User: How does a small protein grip a site where greasy side chains, charged groups and the backbone of a strand lie side by side? My target is carbonic anhydrase from Clostridia, possibly one domain of it, and the binder is a 67-residue minibinder.

Target: MSRCHACVLTCMDYRIQYPVSRWLENKGLKENYDYIALPGASRNFLSEGKVAMIETSIRLHQIKEVYLIHHEDCGAYGLGNLPVEEQLKRQEEDMRQAAQVIKARYPHLVIHLVFVHLDGSILEV

Starting binder: SILSRLSPQDRRAFEIAYRLYRERGRFPTTYEIAVALARDLDSRGQDFRVRRRDVEAIRRLLEEALR

Predicted structure:
Amino acid sequence: MSRCHACVLTCMDYRIQYPVSRWLENKGLKENYDYIALPGASRNFLSEGKVAMIETSIRLHQIKEVYLIHHEDCGAYGLGNLPVEEQLKRQEEDMRQAAQVIKARYPHLVIHLVFVHLDGSILEV
Amino acid sequence: SILSRLSPQDRRAFEIAYRLYRERGRFPTTYEIAVALARDLDSRGQDFRVRRRDVEAIRRLLEEALR
């Protein structure tokens, strides 16, 4: 049975693909995570309270951790004119709500909230 | 000293925070310290995980040291 350690839900934005992949590899996750890239990343869980996007990863690969990855100048948010810290604050609300939705159903998962700057620097929230 | 009890990353965060304080003439925010730390560790090719709450703890230590 195939297994991987984590599921990564991130934005499709091309500018963050390399920084995100490098950061995850530095954590020992190379070839050890499922990858879901959508406009607005974890915001997609909020419209219907759905965890369906990660449930295949949970069922088939028995993941232990989830990474919710948002970024500076995300087109789905349209906040690029604001100071970057303010962009983070607004996206953080969605990430925390998405984490609550996941935890309610899968309380054993470790969930990481991550913010990526366009220069490639990465913070956990 | 307090610096000797900190992890290498936390010690670096403290020194970056102090540098920002001196350079900017004001006390840096947690976000400013966190971004500077992330950039510094990344430029060194180090495995890093910069968490806002850990940086906030370091910011508070600097605040106390400057009192």

Model: It has to cover nonpolar surface while giving partners to the polar groups it takes away from water. The site includes the target's strand residues His117 and Ser121 through Glu124, along with helical residues such as Trp23, Leu88 and Glu92. Every structure and outcome here is computed, and none is a laboratory measurement. Each step is compared with the current lead, the best design up to that point.

User: What happens with T29R/D47Q, both in binder loops?

Model: The pair is predicted to destabilize the complex greatly. Binder Thr29 only grazes target Glu85, and binder Asp47 lies at the fringe of target Asn26 and Lys27. The variant has no reliable placement on the target. Such light contacts do not explain the loss, and neither mutation can be blamed alone.

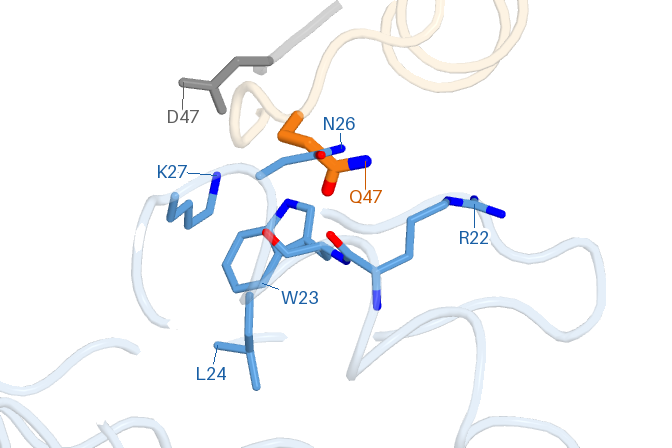
D47Q is laid onto the earlier pose near target Arg22, Asn26 and Lys27, with the old side chain gray, the new one orange and the target's residues blue. Here and below, any dashes link polar atoms that lie close in one sampled model; only those that persist from model to model count as bonds in the text.

User: And V50K, in the binder's strand?

Model: It comes out far behind in the prediction. Binder Val50 rests against target Leu123 and shares a backbone hydrogen bond with target Glu124. With lysine, the binding mode becomes uncertain. Valine's branched, nonpolar side chain probably suits both the strand and the neighboring leucine better than a long, charged one.

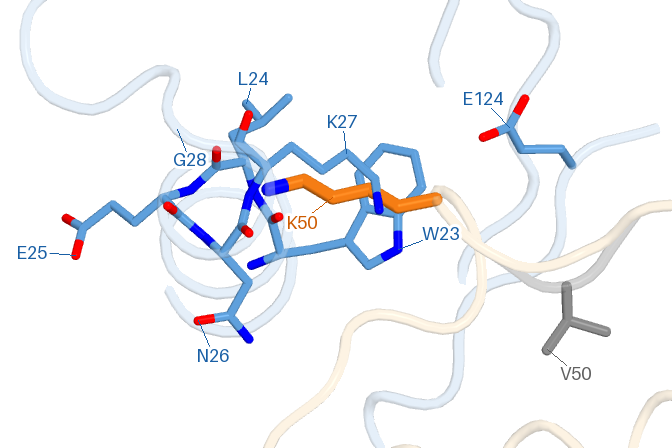
V50K is overlaid on the earlier pose, with target Trp23, Lys27 and Glu124.

User: What does the loop mutation Q46K do?

Model: Predicted affinity is essentially unchanged. Neither glutamine nor lysine at binder position 46 keeps a lasting contact with the target, which may be why the added charge matters little. The mutation is not kept.

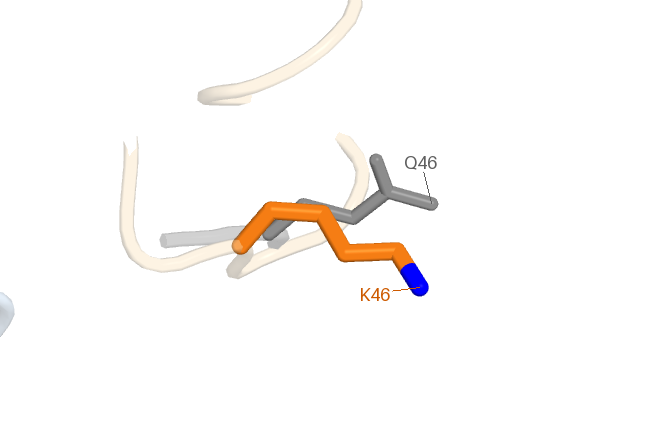
Q46K is shown with no target residue close enough to be drawn.

User: How about R52N, in the binder's third helix?

Model: Predicted affinity decreases sharply. Binder Arg52 forms a salt bridge with target Glu92 and a backbone hydrogen bond with target Glu124, though it also sits near the target's positive Arg96. Asparagine is short and neutral, so it presumably cannot replace the bridge, and the variant finds no dependable pose.

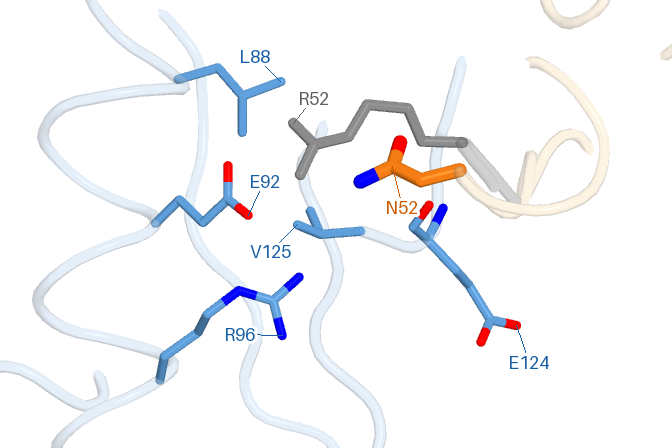
R52N is laid onto the earlier pose beside target Glu92, Arg96 and Glu124.

User: What about Y31H, in the second helix?

Model: This is predicted to destabilize the complex strongly. Binder Tyr31 lies against target Glu85, Leu88, His117 and Leu123, and hydrogen bonds to that histidine. The variant's placement is uncertain, but a smaller, more polar ring plausibly cannot supply the same packing and reach.

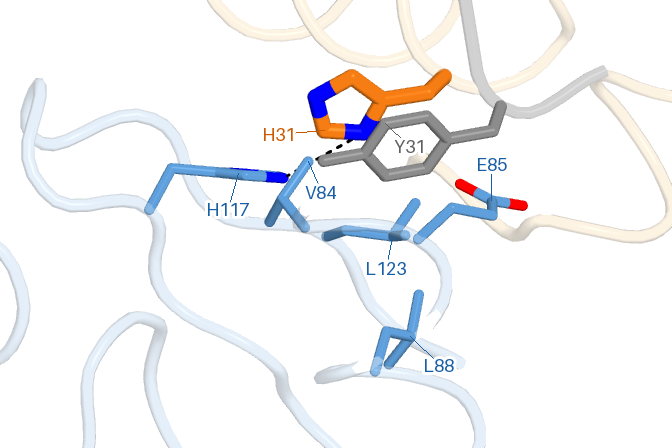
Y31H is shown among target Glu85, Leu88, His117 and Leu123.

User: Back in the third helix, how does R52Y fare?

Model: It comes out behind in the prediction, though by less than R52N. Tyrosine has no charge to pair with target Glu92, and again no clear pose emerges. Its bulk might compensate in part, but there are no reliable contacts to confirm that.

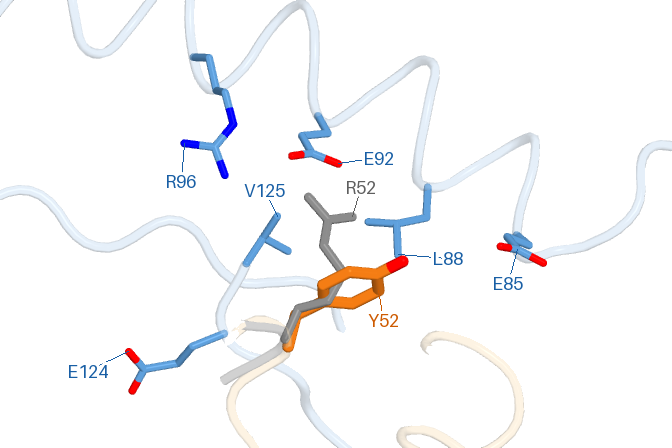
R52Y appears with target Leu88, Glu92, Arg96 and Val125.

User: What if the second helix takes Y31E/R39K?

Model: Predicted affinity decreases steeply. The binder loses the Tyr31 ring and alters Arg39, its salt-bridge partner for target Asp119, and can no longer be placed with confidence. Lysine keeps the charge, so glutamate looks like the harsher change, but this step cannot separate them.

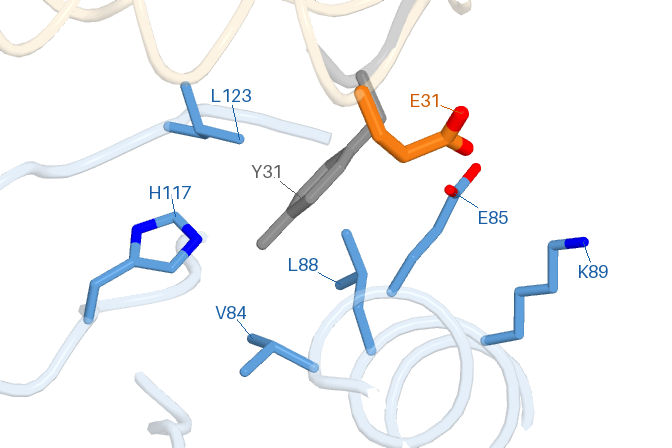
Y31E is overlaid on the earlier pose near target Glu85, Leu88 and His117.

User: And R39E by itself?

Model: That variant falls far behind in the prediction. Where binder Arg39 pairs with target Asp119, glutamate would set acid against acid. Repulsion is a reasonable inference, although the new arrangement is unresolved.

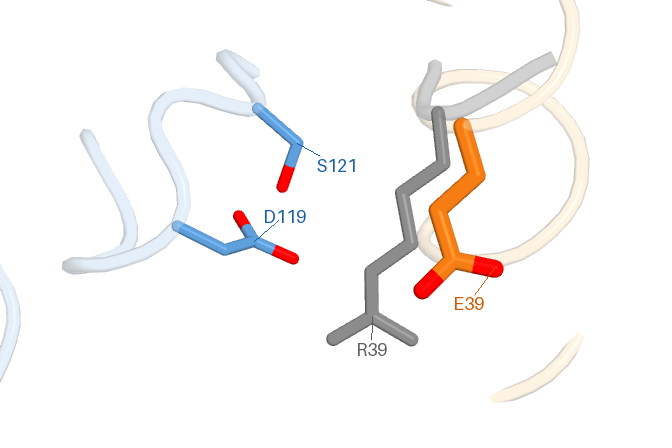
R39E is laid onto the earlier pose beside target Asp119 and Ser121.

User: What does A34L do in the same helix?

Model: It is predicted to destabilize the complex severely. Binder Ala34 sits against target Leu123, and with leucine there is no convincing pose. The space may fit a methyl group and little more, so extra nonpolar bulk could push the surfaces apart.

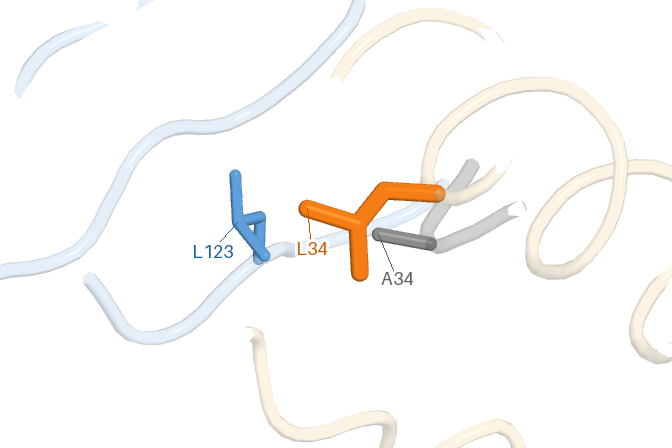
A34L is shown next to target Leu123.

User: How does Y31D compare?

Model: It comes out far behind in the prediction, so the starting design is still the current lead. The contacts of binder Tyr31 give way to an undefined interface. Aspartate would put negative charge near target Glu85, but since histidine also fares poorly, the missing tyrosine ring and hydroxyl are the likelier common cause.

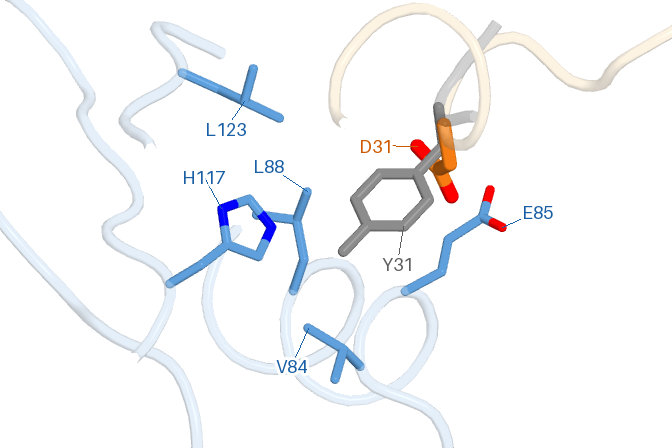
Y31D is overlaid on the earlier pose among target Glu85, Leu88, His117 and Leu123.

User: What about D42L, also in the second helix?

Model: Predicted affinity increases greatly, and this becomes the current lead. Binder Asp42 forms a salt bridge with target Arg22, whereas Leu42 settles against target Gly120 and Ser121. Binder Asp47 takes over the pairing with Arg22, and binder Arg52 gains contact with target Val125. Some packing is lost, between binder Tyr31 and target His117 and between binder Phe48 and target Trp23. The benefit may come from covering more surface while Arg22 still has a partner.

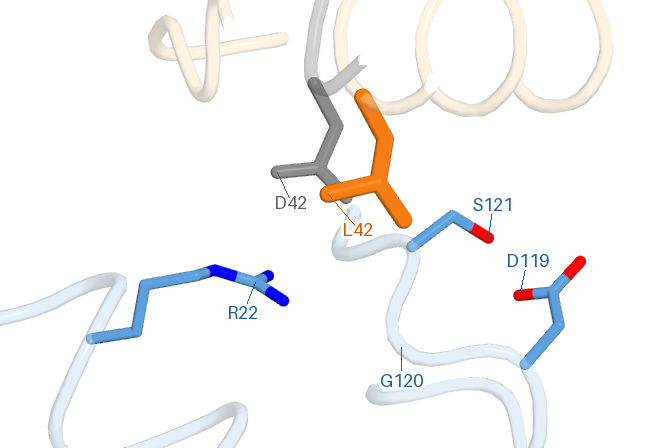
D42L appears with target Arg22, Asp119, Gly120 and Ser121.

User: With Leu42 carried forward, what does the loop mutation T29S do?

Model: The prediction is about level, and Thr29 stays. Threonine and serine both just brush target Glu85, so the methyl group that distinguishes them seems to contribute little.

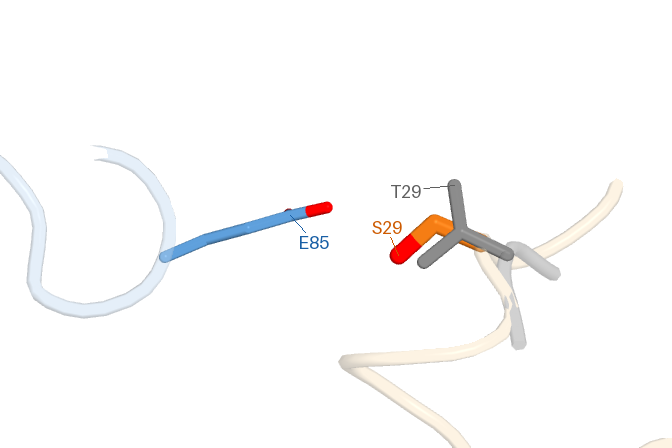
T29S is shown near target Glu85.

User: And F48G, in the loop before the binder's strand?

Model: It is predicted to destabilize the complex greatly. Binder Phe48 only skims target Trp23 in the current lead. In the variant, binder Gly48 and Val50 gain backbone hydrogen bonds with target Ile122, and binder Arg49 meets Trp23. However, the binder loses its Asp47 bridge to target Arg22, along with the packing of Arg39 against target Asp119 and Leu42 against target Gly120. Those losses may outweigh the added strand pairing.

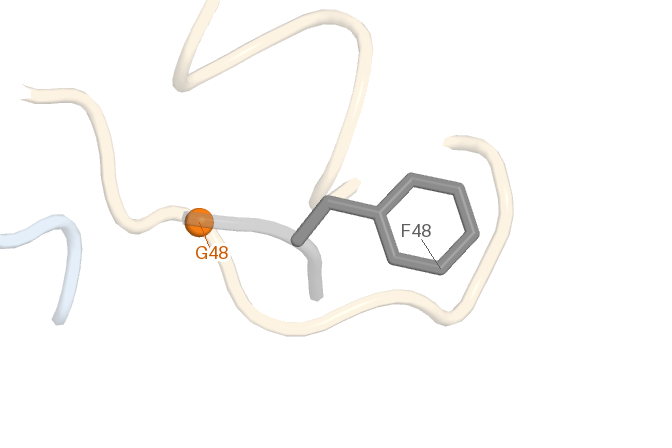
F48G is shown with the old binder laid onto the new pose and no target residue close enough to be drawn.

User: What happens with D47L in that loop?

Model: Predicted affinity decreases sharply. Binder Asp47 touches target Arg22 and Trp23, with a salt bridge to the arginine and a hydrogen bond to target Asn26. Leucine lies against Arg22 and Asn26, but its side chain can make neither polar interaction, which probably accounts for the drop.

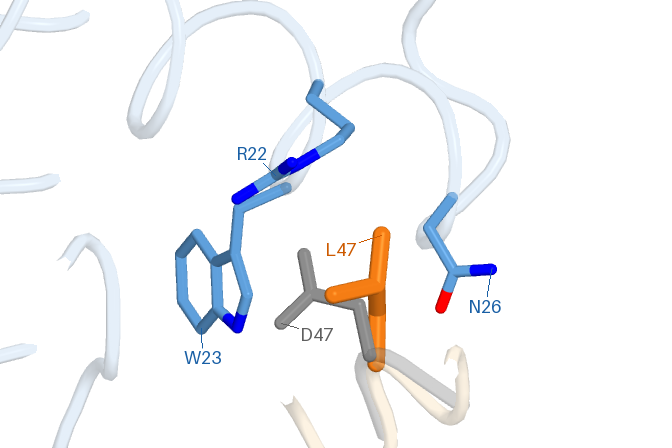
D47L appears beside target Arg22, Trp23 and Asn26.

User: How does Y31H fare now that Leu42 is present?

Model: Once more it comes out far behind in the prediction. Binder Tyr31 still contacts target Glu85, Leu88 and Leu123 and hydrogen bonds to target His117, while the histidine variant has no trustworthy placement. The preference for tyrosine holds in both backgrounds.

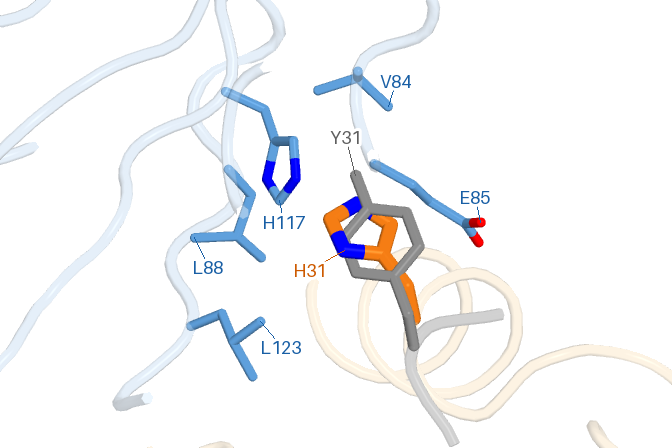
Y31H is shown with target Val84, Glu85, Leu88, His117 and Leu123.

User: What about F48G/R49T, where the loop meets the strand?

Model: Together they are predicted to stabilize the complex greatly, and both enter the current lead. Binder Arg49 forms a salt bridge with target Glu124 but lies near the target's positive Lys27. Thr49 instead hydrogen bonds to target Trp23 and nestles against Trp23, Ile122 and Glu124. Binder Gly48 and Val50 gain backbone bonds to Ile122, and binder Tyr31 regains its packing with target His117. Meanwhile binder Arg39 lets go of target Asp119, and binder Leu42 leaves target Gly120.

Since F48G alone makes the same backbone bonds yet falls behind, threonine makes the difference when Gly48 is present. A compact, strand-favoring residue may fit this closer pairing better than arginine. R49T is untested without the glycine.

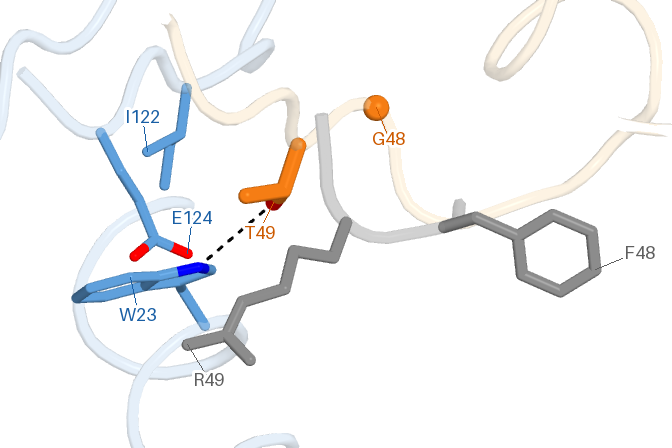
F48G/R49T is shown with target Trp23, Ile122 and Glu124, the old binder laid onto the new pose.

User: What does A38M do, in the second helix?

Model: Predicted affinity increases, and Met38 joins the current lead. Binder Ala38 hardly reaches target Ser121, whereas methionine extends across target His117, Ser121 and Leu123. Binder Tyr31 gives up its contact with Leu123, but the flexible nonpolar chain seems to fill enough space to repay that.

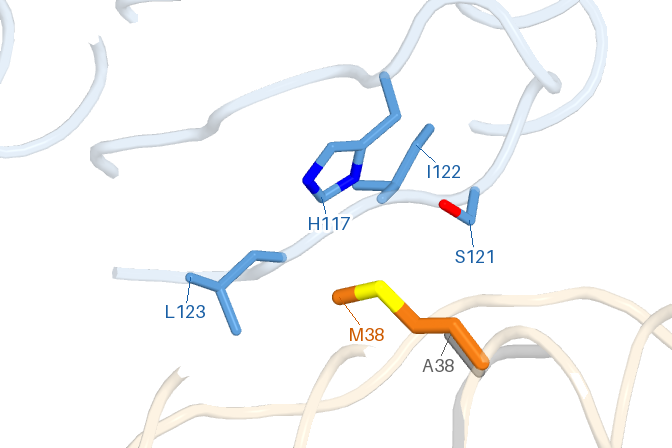
A38M appears with target His117, Ser121, Ile122 and Leu123.

User: And R52E, in the third helix?

Model: It is predicted to destabilize the complex strongly. Binder Glu52 keeps the backbone bond to target Glu124 and the packing against target Leu123 and Val125, but the salt bridge to target Glu92 becomes a meeting of like charges. Together with the asparagine and tyrosine variants, this suggests that positive charge matters here despite the nearby target Arg96.

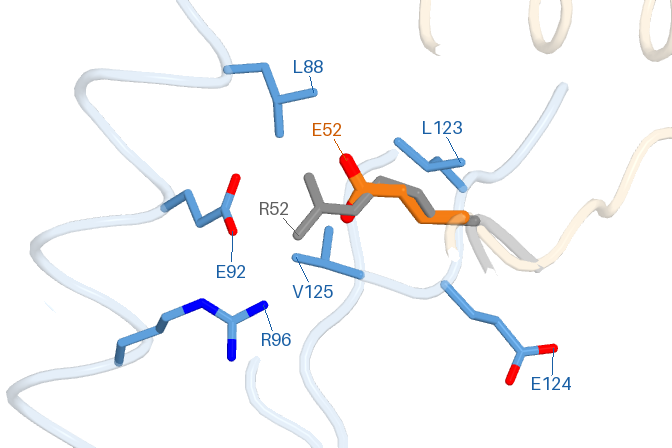
R52E is shown among target Glu92, Arg96, Leu123, Glu124 and Val125.

User: How about M38L, in the second helix?

Model: It comes out far behind in the prediction, so Met38 stays. Leucine keeps none of methionine's steady contacts with target His117, Ser121 and Leu123. Binder Thr49 also loses its packing against target Trp23, Ile122 and Glu124, while binder Thr29 meets target Pro83 and binder Glu32 meets target Val84. The shorter, branched side chain may fit poorly and tip the binder toward that end of the site.

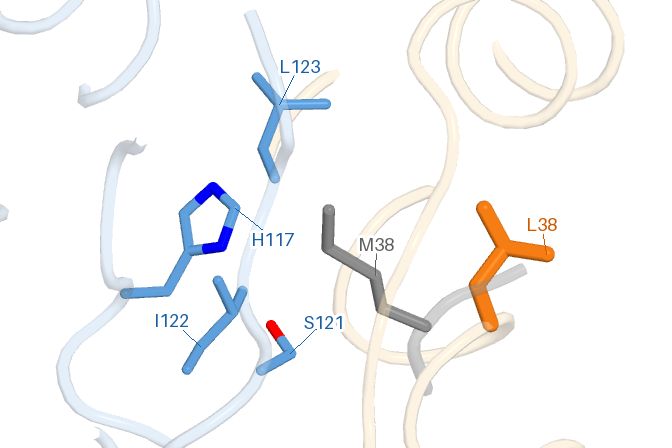
M38L appears beside target His117, Ser121, Ile122 and Leu123.

User: Which design is best overall?

Model: The one carrying A38M/D42L/F48G/R49T. It comes out far ahead of the start in the prediction, with a confidently modelled interface, though whether it really binds is unknown.

Its sequence: SILSRLSPQDRRAFEIAYRLYRERGRFPTTYEIAVALMRDLLSRGQDGTVRRRDVEAIRRLLEEALR

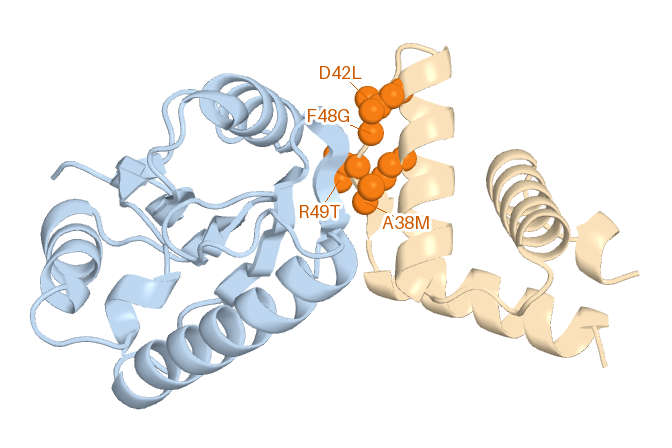
The whole final complex is shown with the target pale blue, the binder pale orange and the side chains that differ from the start as orange spheres.

User: So what does this target want from a binder?

Model: The predictions favor backbone pairing with target Ile122 and Glu124, supplied by binder Gly48, Val50 and Arg52. Glycine helps only in the company of Thr49, which engages target Trp23. Around that pairing, they favor binder Tyr31 against target Leu88 and His117, a long, flexible Met38 over target Ser121 and Leu123, and a positive Arg52 facing target Glu92. Leucine is preferred to aspartate at binder position 42, and the reverse at 47, in the backgrounds tested, although neither is among the final design's main contacts.

On the binder, the predictions argue against histidine or acids at 31, leucine at 34 or 38, lysine at 50 and loss of the positive charge at 52. Glutamate at 39 is also disfavored where tested, even though the best design does without that position's salt bridge. Serine at 29 and lysine at 46 make little predicted difference.